# Antibody Fv designs against a VapC family toxin

The target was a type II toxin-antitoxin system VapC family toxin from Cyanophyceae.

Target sequence: MNVYVVDTHALAWFIGEDSRLSLQAEKILKGGELGTTQVLVPTLVLAEITHLVQKKRINVGIETVIERIDQSNGFTIIAFDFPILKAMLELPDCWDIHDRIIAATSLYYQAVLITRDNILRSYKNLNTIWD

Starting Fv, numbered sequentially along each chain: VH: EVQLQESGPGLVKPSQSLSLTCTVTGYSITGRADWNWLRQLPGNKLEWMGYINYSGSTNYNPSLKRRISITRDTSKNQFFLQLNSVTTEDTATYYCARITSEGGAGMDYWGQGTSVTVSS VL: DIQMTQTTSSLSASLGDRVTISCRASQDINNYLNWYQQKPDGTVKLLIYYATSLASGVPSRFSGSGSGTDYSLTISNLDQDDIATYFCQQDLYYPFTFGGGTKLEIK

The predicted pose of the binder on its target:
Amino acid sequence: MNVYVVDTHALAWFIGEDSRLSLQAEKILKGGELGTTQVLVPTLVLAEITHLVQKKRINVGIETVIERIDQSNGFTIIAFDFPILKAMLELPDCWDIHDRIIAATSLYYQAVLITRDNILRSYKNLNTIWD
Amino acid sequence: EVQLQESGPGLVKPSQSLSLTCTVTGYSITGRADWNWLRQLPGNKLEWMGYINYSGSTNYNPSLKRRISITRDTSKNQFFLQLNSVTTEDTATYYCARITSEGGAGMDYWGQGTSVTVSS
Amino acid sequence: DIQMTQTTSSLSASLGDRVTISCRASQDINNYLNWYQQKPDGTVKLLIYYATSLASGVPSRFSGSGSGTDYSLTISNLDQDDIATYFCQQDLYYPFTFGGGTKLEIK
């Protein structure tokens, strides 16, 4: 059973039922809701959703996201802590800080990162999935 | 093959409501897609107006939010635009379009467009 | 709202030429950029999605490039059927917004 880490837009699109979410990403995240897959949700992802949730930016509210995670058997919230910071320091320092933290979380837990981001998907030491 | 076709009156009087239908063939509107309305104003100004998604939830351009309503009839495989209190500034070509993940999350199928003039 | 700017409103080129159409976003859109072709009869077709990916059925002489705020559509081996207006569009944030279009003419 694979462990997954979800990035900000994938989670927001999943909760908001946005058709831009790939079919493969939706299947994995549905498994998280049913408890058949393990999906890690970084606290940075939740913080980004809080900042980006204005109706014009993304189509979902933070309260809805938190409630849905709490009701799901396969979603686990993961804090950004010192071990993950240490993993982040080994990643390219030219990357956006948010991407570094999310990627470091995935590397630390040996997880597959659910992301559409081409920079992250092209990095040879990171397992990613989108479609 | 998926096809979208706009229909409705080409002339609407100011202060009235504009009502358009998009008829979808070759794909169920309850399939995983967002069903969009757009318009092209004079000067090549394309404007996204909003969508209704496969579950029936809507999202509107804030510039139109008080005047716009998007609805659907799943039994007819159609979705609808209503724009209230129109003015001559609403004169445009109106398009419907589909977004799916398999189409790359862009608007992969468009209707042919229907011209609407708002005039007394 | 994210402003999309296509500073060139009209472009003339010869058959067989290579042309490049530019698009600039008012903020970083992280490759959430699509390109559309609008023919003179008003019909619209998706060419490129996610900045660089070719839509189904689109010839490989179309290509997209760019990152951040600056994006380009390149049309190689220009053909008579390429007479159209080309629009960029961002889909990172709502509302989705379009550039003003670049009309391509064959001289």

All structures and binding outcomes here are computed predictions, with no affinity measurements behind them.

## Heavy-chain S101T

The first replacement added a methyl group to heavy-chain S101 in CDR-H3. The starting Fv, which served as the parent, had no reliable placement on the target, so the serine had no known partners.

By prediction, S101T probably impaired binding. This design could not be placed reliably either, leaving no contacts to explain the difference.

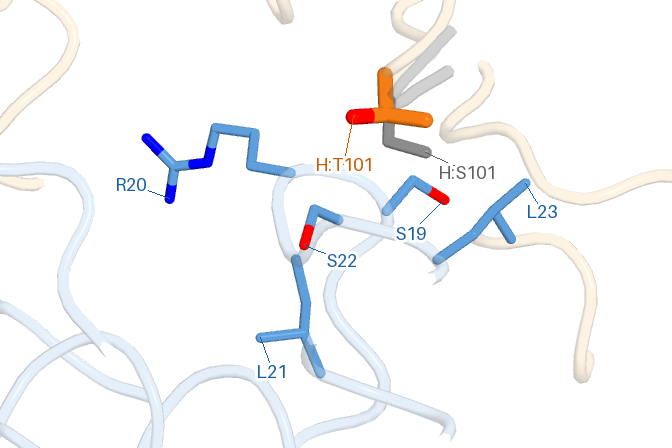
Heavy-chain S101T near target S19, R20, L21, S22 and L23, with the old side chain gray, the new one orange and target residues blue. The close-ups each come from a single predicted structure, whose polar contacts are dashed; some don't hold up in repeat predictions, and the text doesn't count them.

## Heavy-chain G104D

Heavy-chain G104, also in CDR-H3 and without assignable contacts, became aspartate.

Grafting G104D onto the parent loosened its predicted grip, and the pose remained uncertain. Aspartate adds charge and restricts the backbone more than glycine does, but neither effect could be tied to the result.

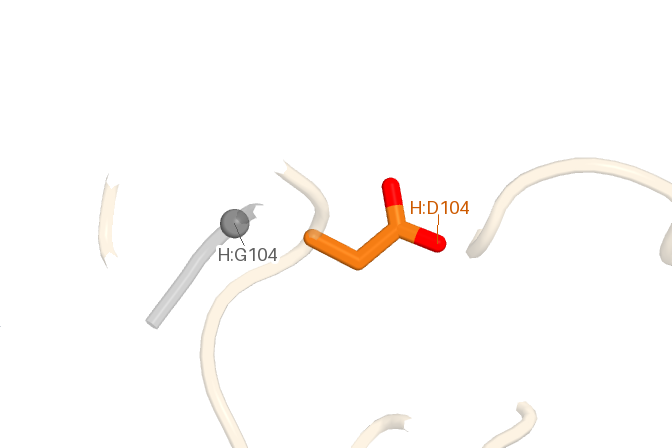
Heavy-chain G104D, with no target residue close enough to be drawn.

## Heavy-chain S101N + light-chain Y32F + Y94S

This design put an amide at heavy-chain S101, removed the hydroxyl from light-chain Y32 in CDR-L1, and shrank light-chain Y94 in CDR-L3 to serine. What the old residues touched was unknown.

The combination was predicted to make the Fv bind worse. With no trustworthy pose and three simultaneous changes, the cause stayed open, and the starting Fv remained the parent.

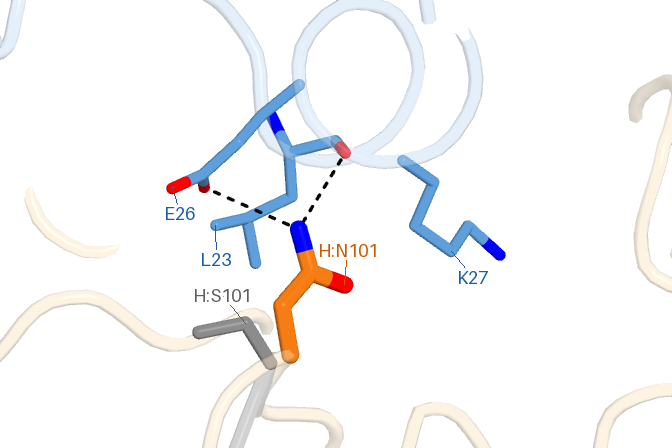
Heavy-chain S101N near target L23, E26 and K27, with the old binder laid onto the new pose.

## Heavy-chain N59Y

Heavy-chain N59 in CDR-H2, whose partners were likewise undetermined, was replaced by tyrosine.

The N59Y design looked like a large improvement in predicted binding and became the parent. The Fv now had a defined pose, with the tyrosine resting against the target's own N59, a loop residue. A broad ring can lie along an amide side chain, and that extra surface may have helped settle the antibody into one orientation.

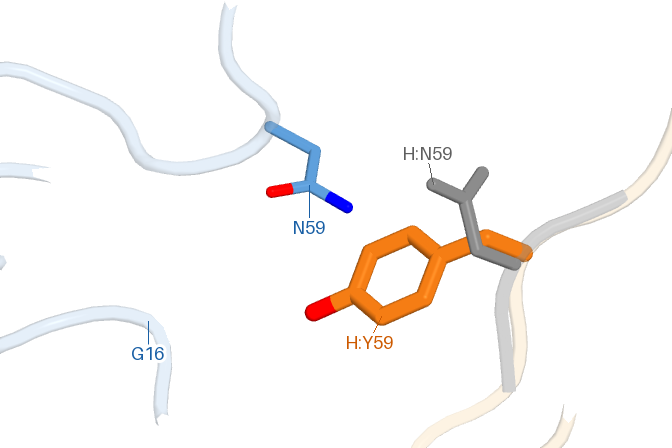
Heavy-chain N59Y beside target G16 and N59.

## Light-chain N31D + Y50G + L92I

In the new parent, light-chain N31 in CDR-L1 had no consistent partner. Light-chain Y50 in CDR-L2 hydrogen-bonded to the backbone of target R116 and lay against target R116 and N118, while light-chain L92 in CDR-L3 leaned on target R57.

Computed binding was greatly diminished by the three replacements, and the defined pose was lost. Glycine removed the entire tyrosine side chain, making it a natural suspect, although the added charge and altered branching could also have contributed.

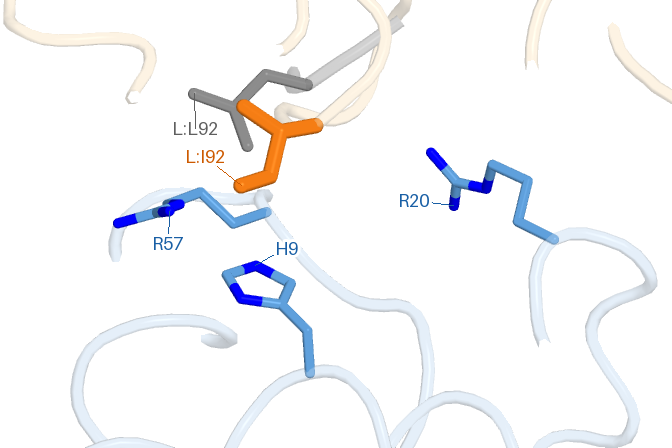
Light-chain L92I with target H9, R20 and R57.

## Heavy-chain I99L

Heavy-chain I99 in CDR-H3, which sat against target R20, was exchanged for its isomer leucine.

Compared with the parent, I99L was predicted to reduce affinity sharply, and no dependable pose emerged. Size and hydrophobicity hardly changed, so shape probably mattered. Isoleucine branches closer to the backbone, which may have suited the space beside the arginine or supported the loop.

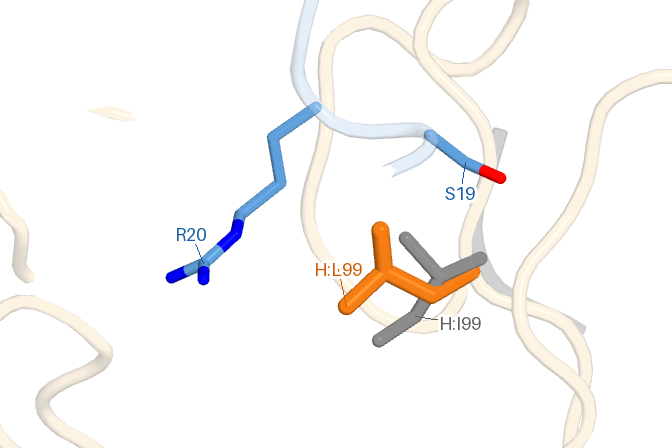
Heavy-chain I99L next to target S19 and R20.

## Heavy-chain R32S + light-chain N31S + L92Y

Heavy-chain R32 in CDR-H1 formed a salt bridge with target E26, hydrogen-bonded to the backbone of target D18 and L21, and lay against target L23 and E26. Light-chain N31 lacked a regular contact, and light-chain L92 touched target R57.

This set probably impaired binding, according to the prediction, and left the placement uncertain. Serine has neither the reach nor the charge of arginine, but the accompanying light-chain replacements prevented assigning the loss to it alone.

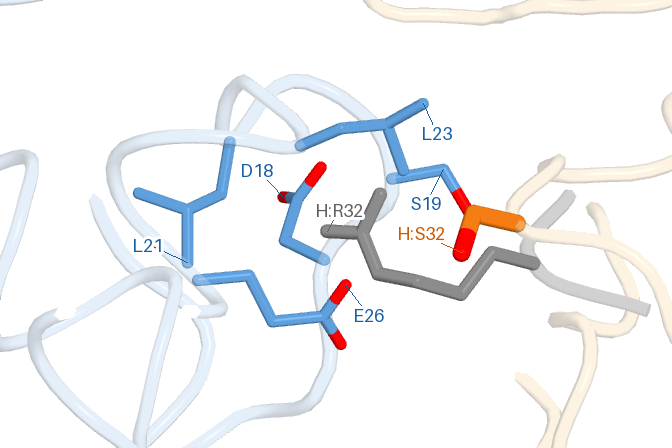
Heavy-chain R32S with target D18, S19, L21, L23 and E26.

## Light-chain Y94W

Light-chain Y94 hydrogen-bonded to target D18 and R20, made a backbone-to-backbone hydrogen bond with target K56, and nestled against target R57, I58 and N59. This design enlarged it to tryptophan.

Putting Y94W into the parent greatly weakened its modelled hold, and the Fv no longer docked convincingly. Tryptophan is bulkier and lacks the hydroxyl that can both donate and accept hydrogen bonds. Aromatic character alone was apparently insufficient between these two target loops.

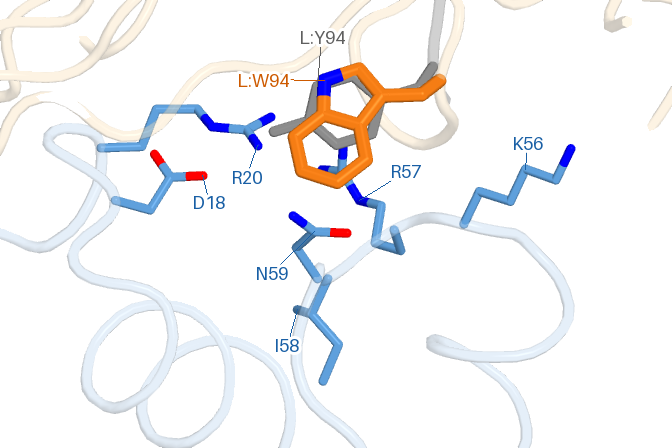
Light-chain Y94W among target D18, R20, K56, R57, I58 and N59.

## Heavy-chain Y59V

The heavy-chain Y59 ring, lying on target N59, was replaced by valine.

Y59V made the Fv a much poorer binder in the prediction, with no settled pose. Valine is hydrophobic but short, like the original asparagine in reach, suggesting that this contact needed a longer or flatter side chain.

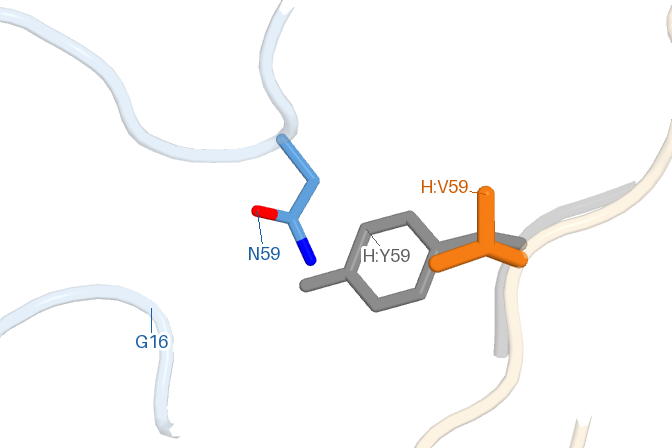
Heavy-chain Y59V beside target G16 and N59.

## Heavy-chain R32T

This time heavy-chain R32 was changed alone, to threonine. The arginine had linked target E26 with the backbone of target D18 and L21.

The R32T design looked like a big step backward in computed binding and could not be positioned with confidence. Together with the serine-containing design, it suggested that a short hydroxyl side chain could not replace a long, positive hydrogen-bond donor here.

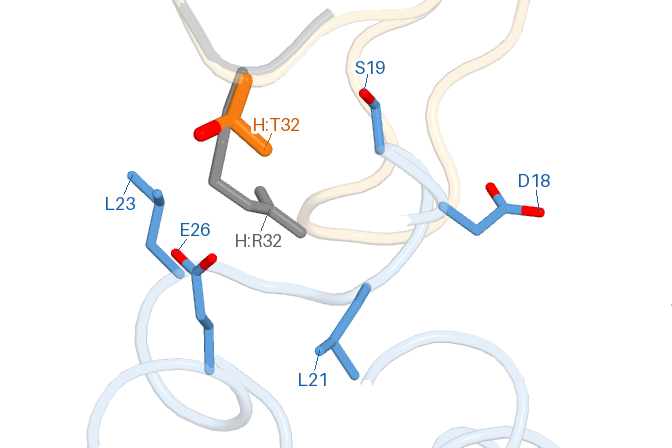
Heavy-chain R32T with target D18, S19, L21, L23 and E26, the variant laid onto the parent's pose.

## Heavy-chain A105G

Heavy-chain A105 in CDR-H3 touched target R20, and glycine removed its methyl group.

Predicted binding fell steeply with this replacement, and the pose became unreliable. The methyl may have provided a snug contact with the arginine, or glycine may have made the loop too flexible.

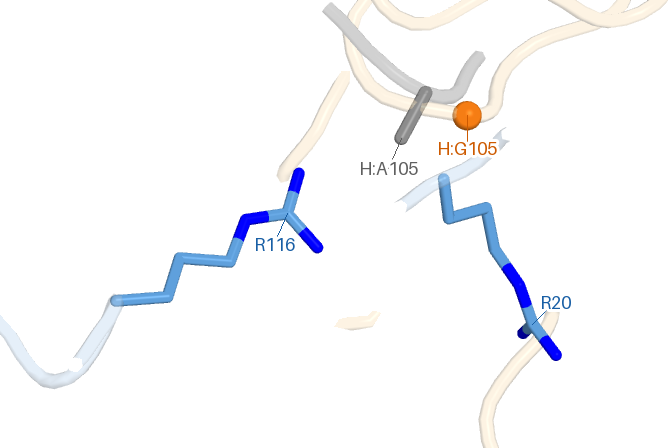
Heavy-chain A105G near target R20 and R116.

## Heavy-chain Y59R + light-chain D91G + L92I

In the parent, heavy-chain Y59 rested on target N59, light-chain D91 in CDR-L3 hydrogen-bonded through its backbone to target R20, and light-chain L92 contacted target R57.

Relative to that parent, the combination was expected to reduce affinity substantially, and it yielded no credible pose. It added positive charge and removed negative charge near a basic stretch of the target, while also losing the ring and possibly loosening CDR-L3. These effects could not be separated.

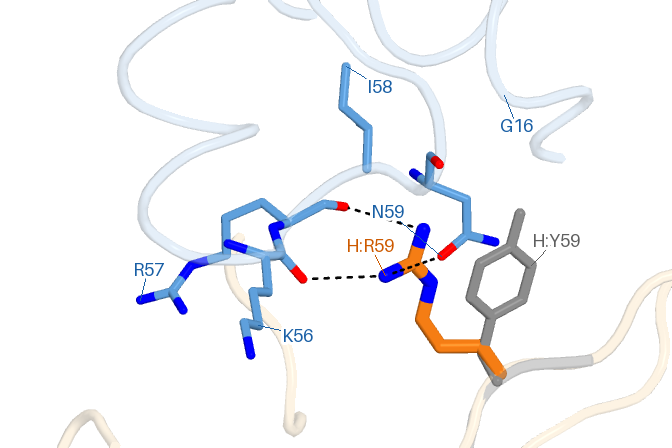
Heavy-chain Y59R with target G16, K56, R57, I58 and N59.

## Heavy-chain D34N

Heavy-chain D34 in CDR-H1 lay against target S19 and hydrogen-bonded to it through side chain and backbone. It also sat close to the similarly charged target D18. The replacement was its neutral amide counterpart.

D34N probably improved binding by a wide margin, the prediction indicated, and this design became the parent. The asparagine kept the S19 contacts and added hydrogen bonds to target D18 and the S19 backbone. Heavy-chain N53 also gained a hydrogen bond to the backbone of target G16. Most likely, the amide turned repulsion into hydrogen bonding while preserving the shape that already fitted.

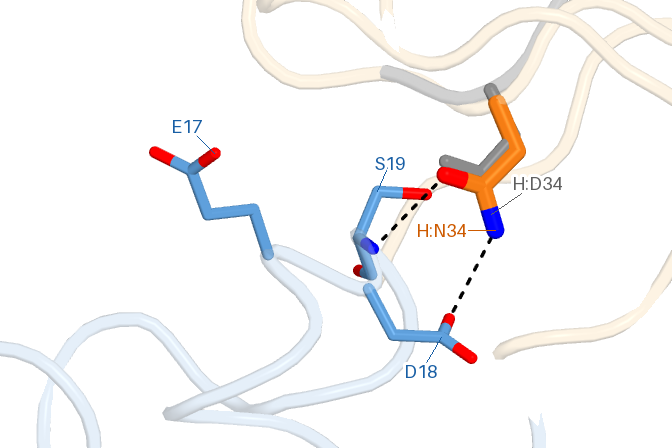
Heavy-chain D34N beside target E17, D18 and S19.

## Heavy-chain S55G + light-chain L92D + Y93F

Heavy-chain S55 in CDR-H2 hydrogen-bonded to target E17. In this parent, light-chain L92 lay against target H9 and hydrogen-bonded to it through its backbone, while light-chain Y93 in CDR-L3 touched target L52 and R57.

Adding these replacements tightened the predicted grip, and all three were kept. Light-chain D92 formed a salt bridge with target R57, and light-chain F93 lay along target K55 and R57. Heavy-chain G55 only grazed target E17, which heavy-chain N53 now contacted. Light-chain Y94 gained hydrogen bonds to target N59 and the K56 backbone.

Some contacts disappeared: heavy-chain I99 no longer pressed on target R20, and light-chain Q27 and N30 lost hydrogen bonds to target R57 and D117, respectively. The new charge pair was a plausible source of the gain, but no design isolated it.

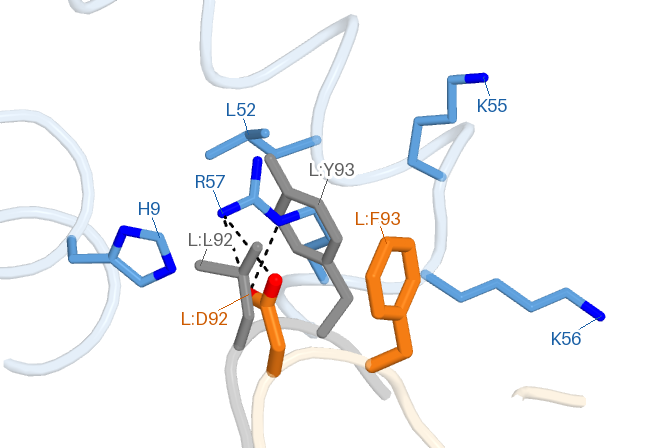
Light-chain L92D + Y93F with target H9, L52, K55, K56 and R57.

## The resulting Fv and what the target wanted

The best design carried heavy-chain D34N + S55G + N59Y and light-chain L92D + Y93F. It had a confidently modelled interface and was predicted to bind far better than the starting Fv.

Final sequence: VH: EVQLQESGPGLVKPSQSLSLTCTVTGYSITGRANWNWLRQLPGNKLEWMGYINYGGSTYYNPSLKRRISITRDTSKNQFFLQLNSVTTEDTATYYCARITSEGGAGMDYWGQGTSVTVSS VL: DIQMTQTTSSLSASLGDRVTISCRASQDINNYLNWYQQKPDGTVKLLIYYATSLASGVPSRFSGSGSGTDYSLTISNLDQDDIATYFCQQDDFYPFTFGGGTKLEIK

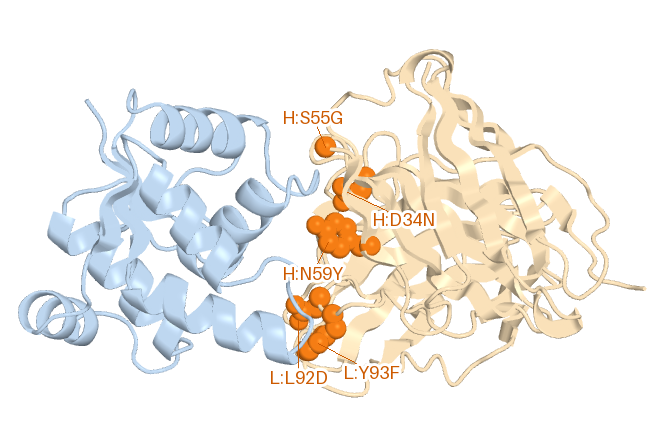
The final complex, with the target pale blue, the binder pale orange and side chains differing from the start as orange spheres.

The interface centered on the target's E17 to S22 loop, flanked by L23 and E26, the K55 to N59 stretch, and R116 and N118. The predictions favored matching local charge: a long, positive heavy-chain R32 for target E26, a neutral amide at heavy-chain 34 beside target D18 and, less certainly, an acid at light-chain 92 facing target R57.

They also favored tyrosine at heavy-chain 59 against target N59 and at light-chain 94 between the loops. Light-chain Y50 and F93 supplied rings against long polar side chains, though neither was tested alone. In CDR-H3, the predictions favored keeping heavy-chain I99, whose backbone bonded to target S19, and heavy-chain A105 against target R20.

The things to avoid, by these predictions, were an acid next to target D18, short side chains at heavy-chain 32 or 59, tryptophan at light-chain 94, and even small changes to the CDR-H3 residues beside target S19 and R20.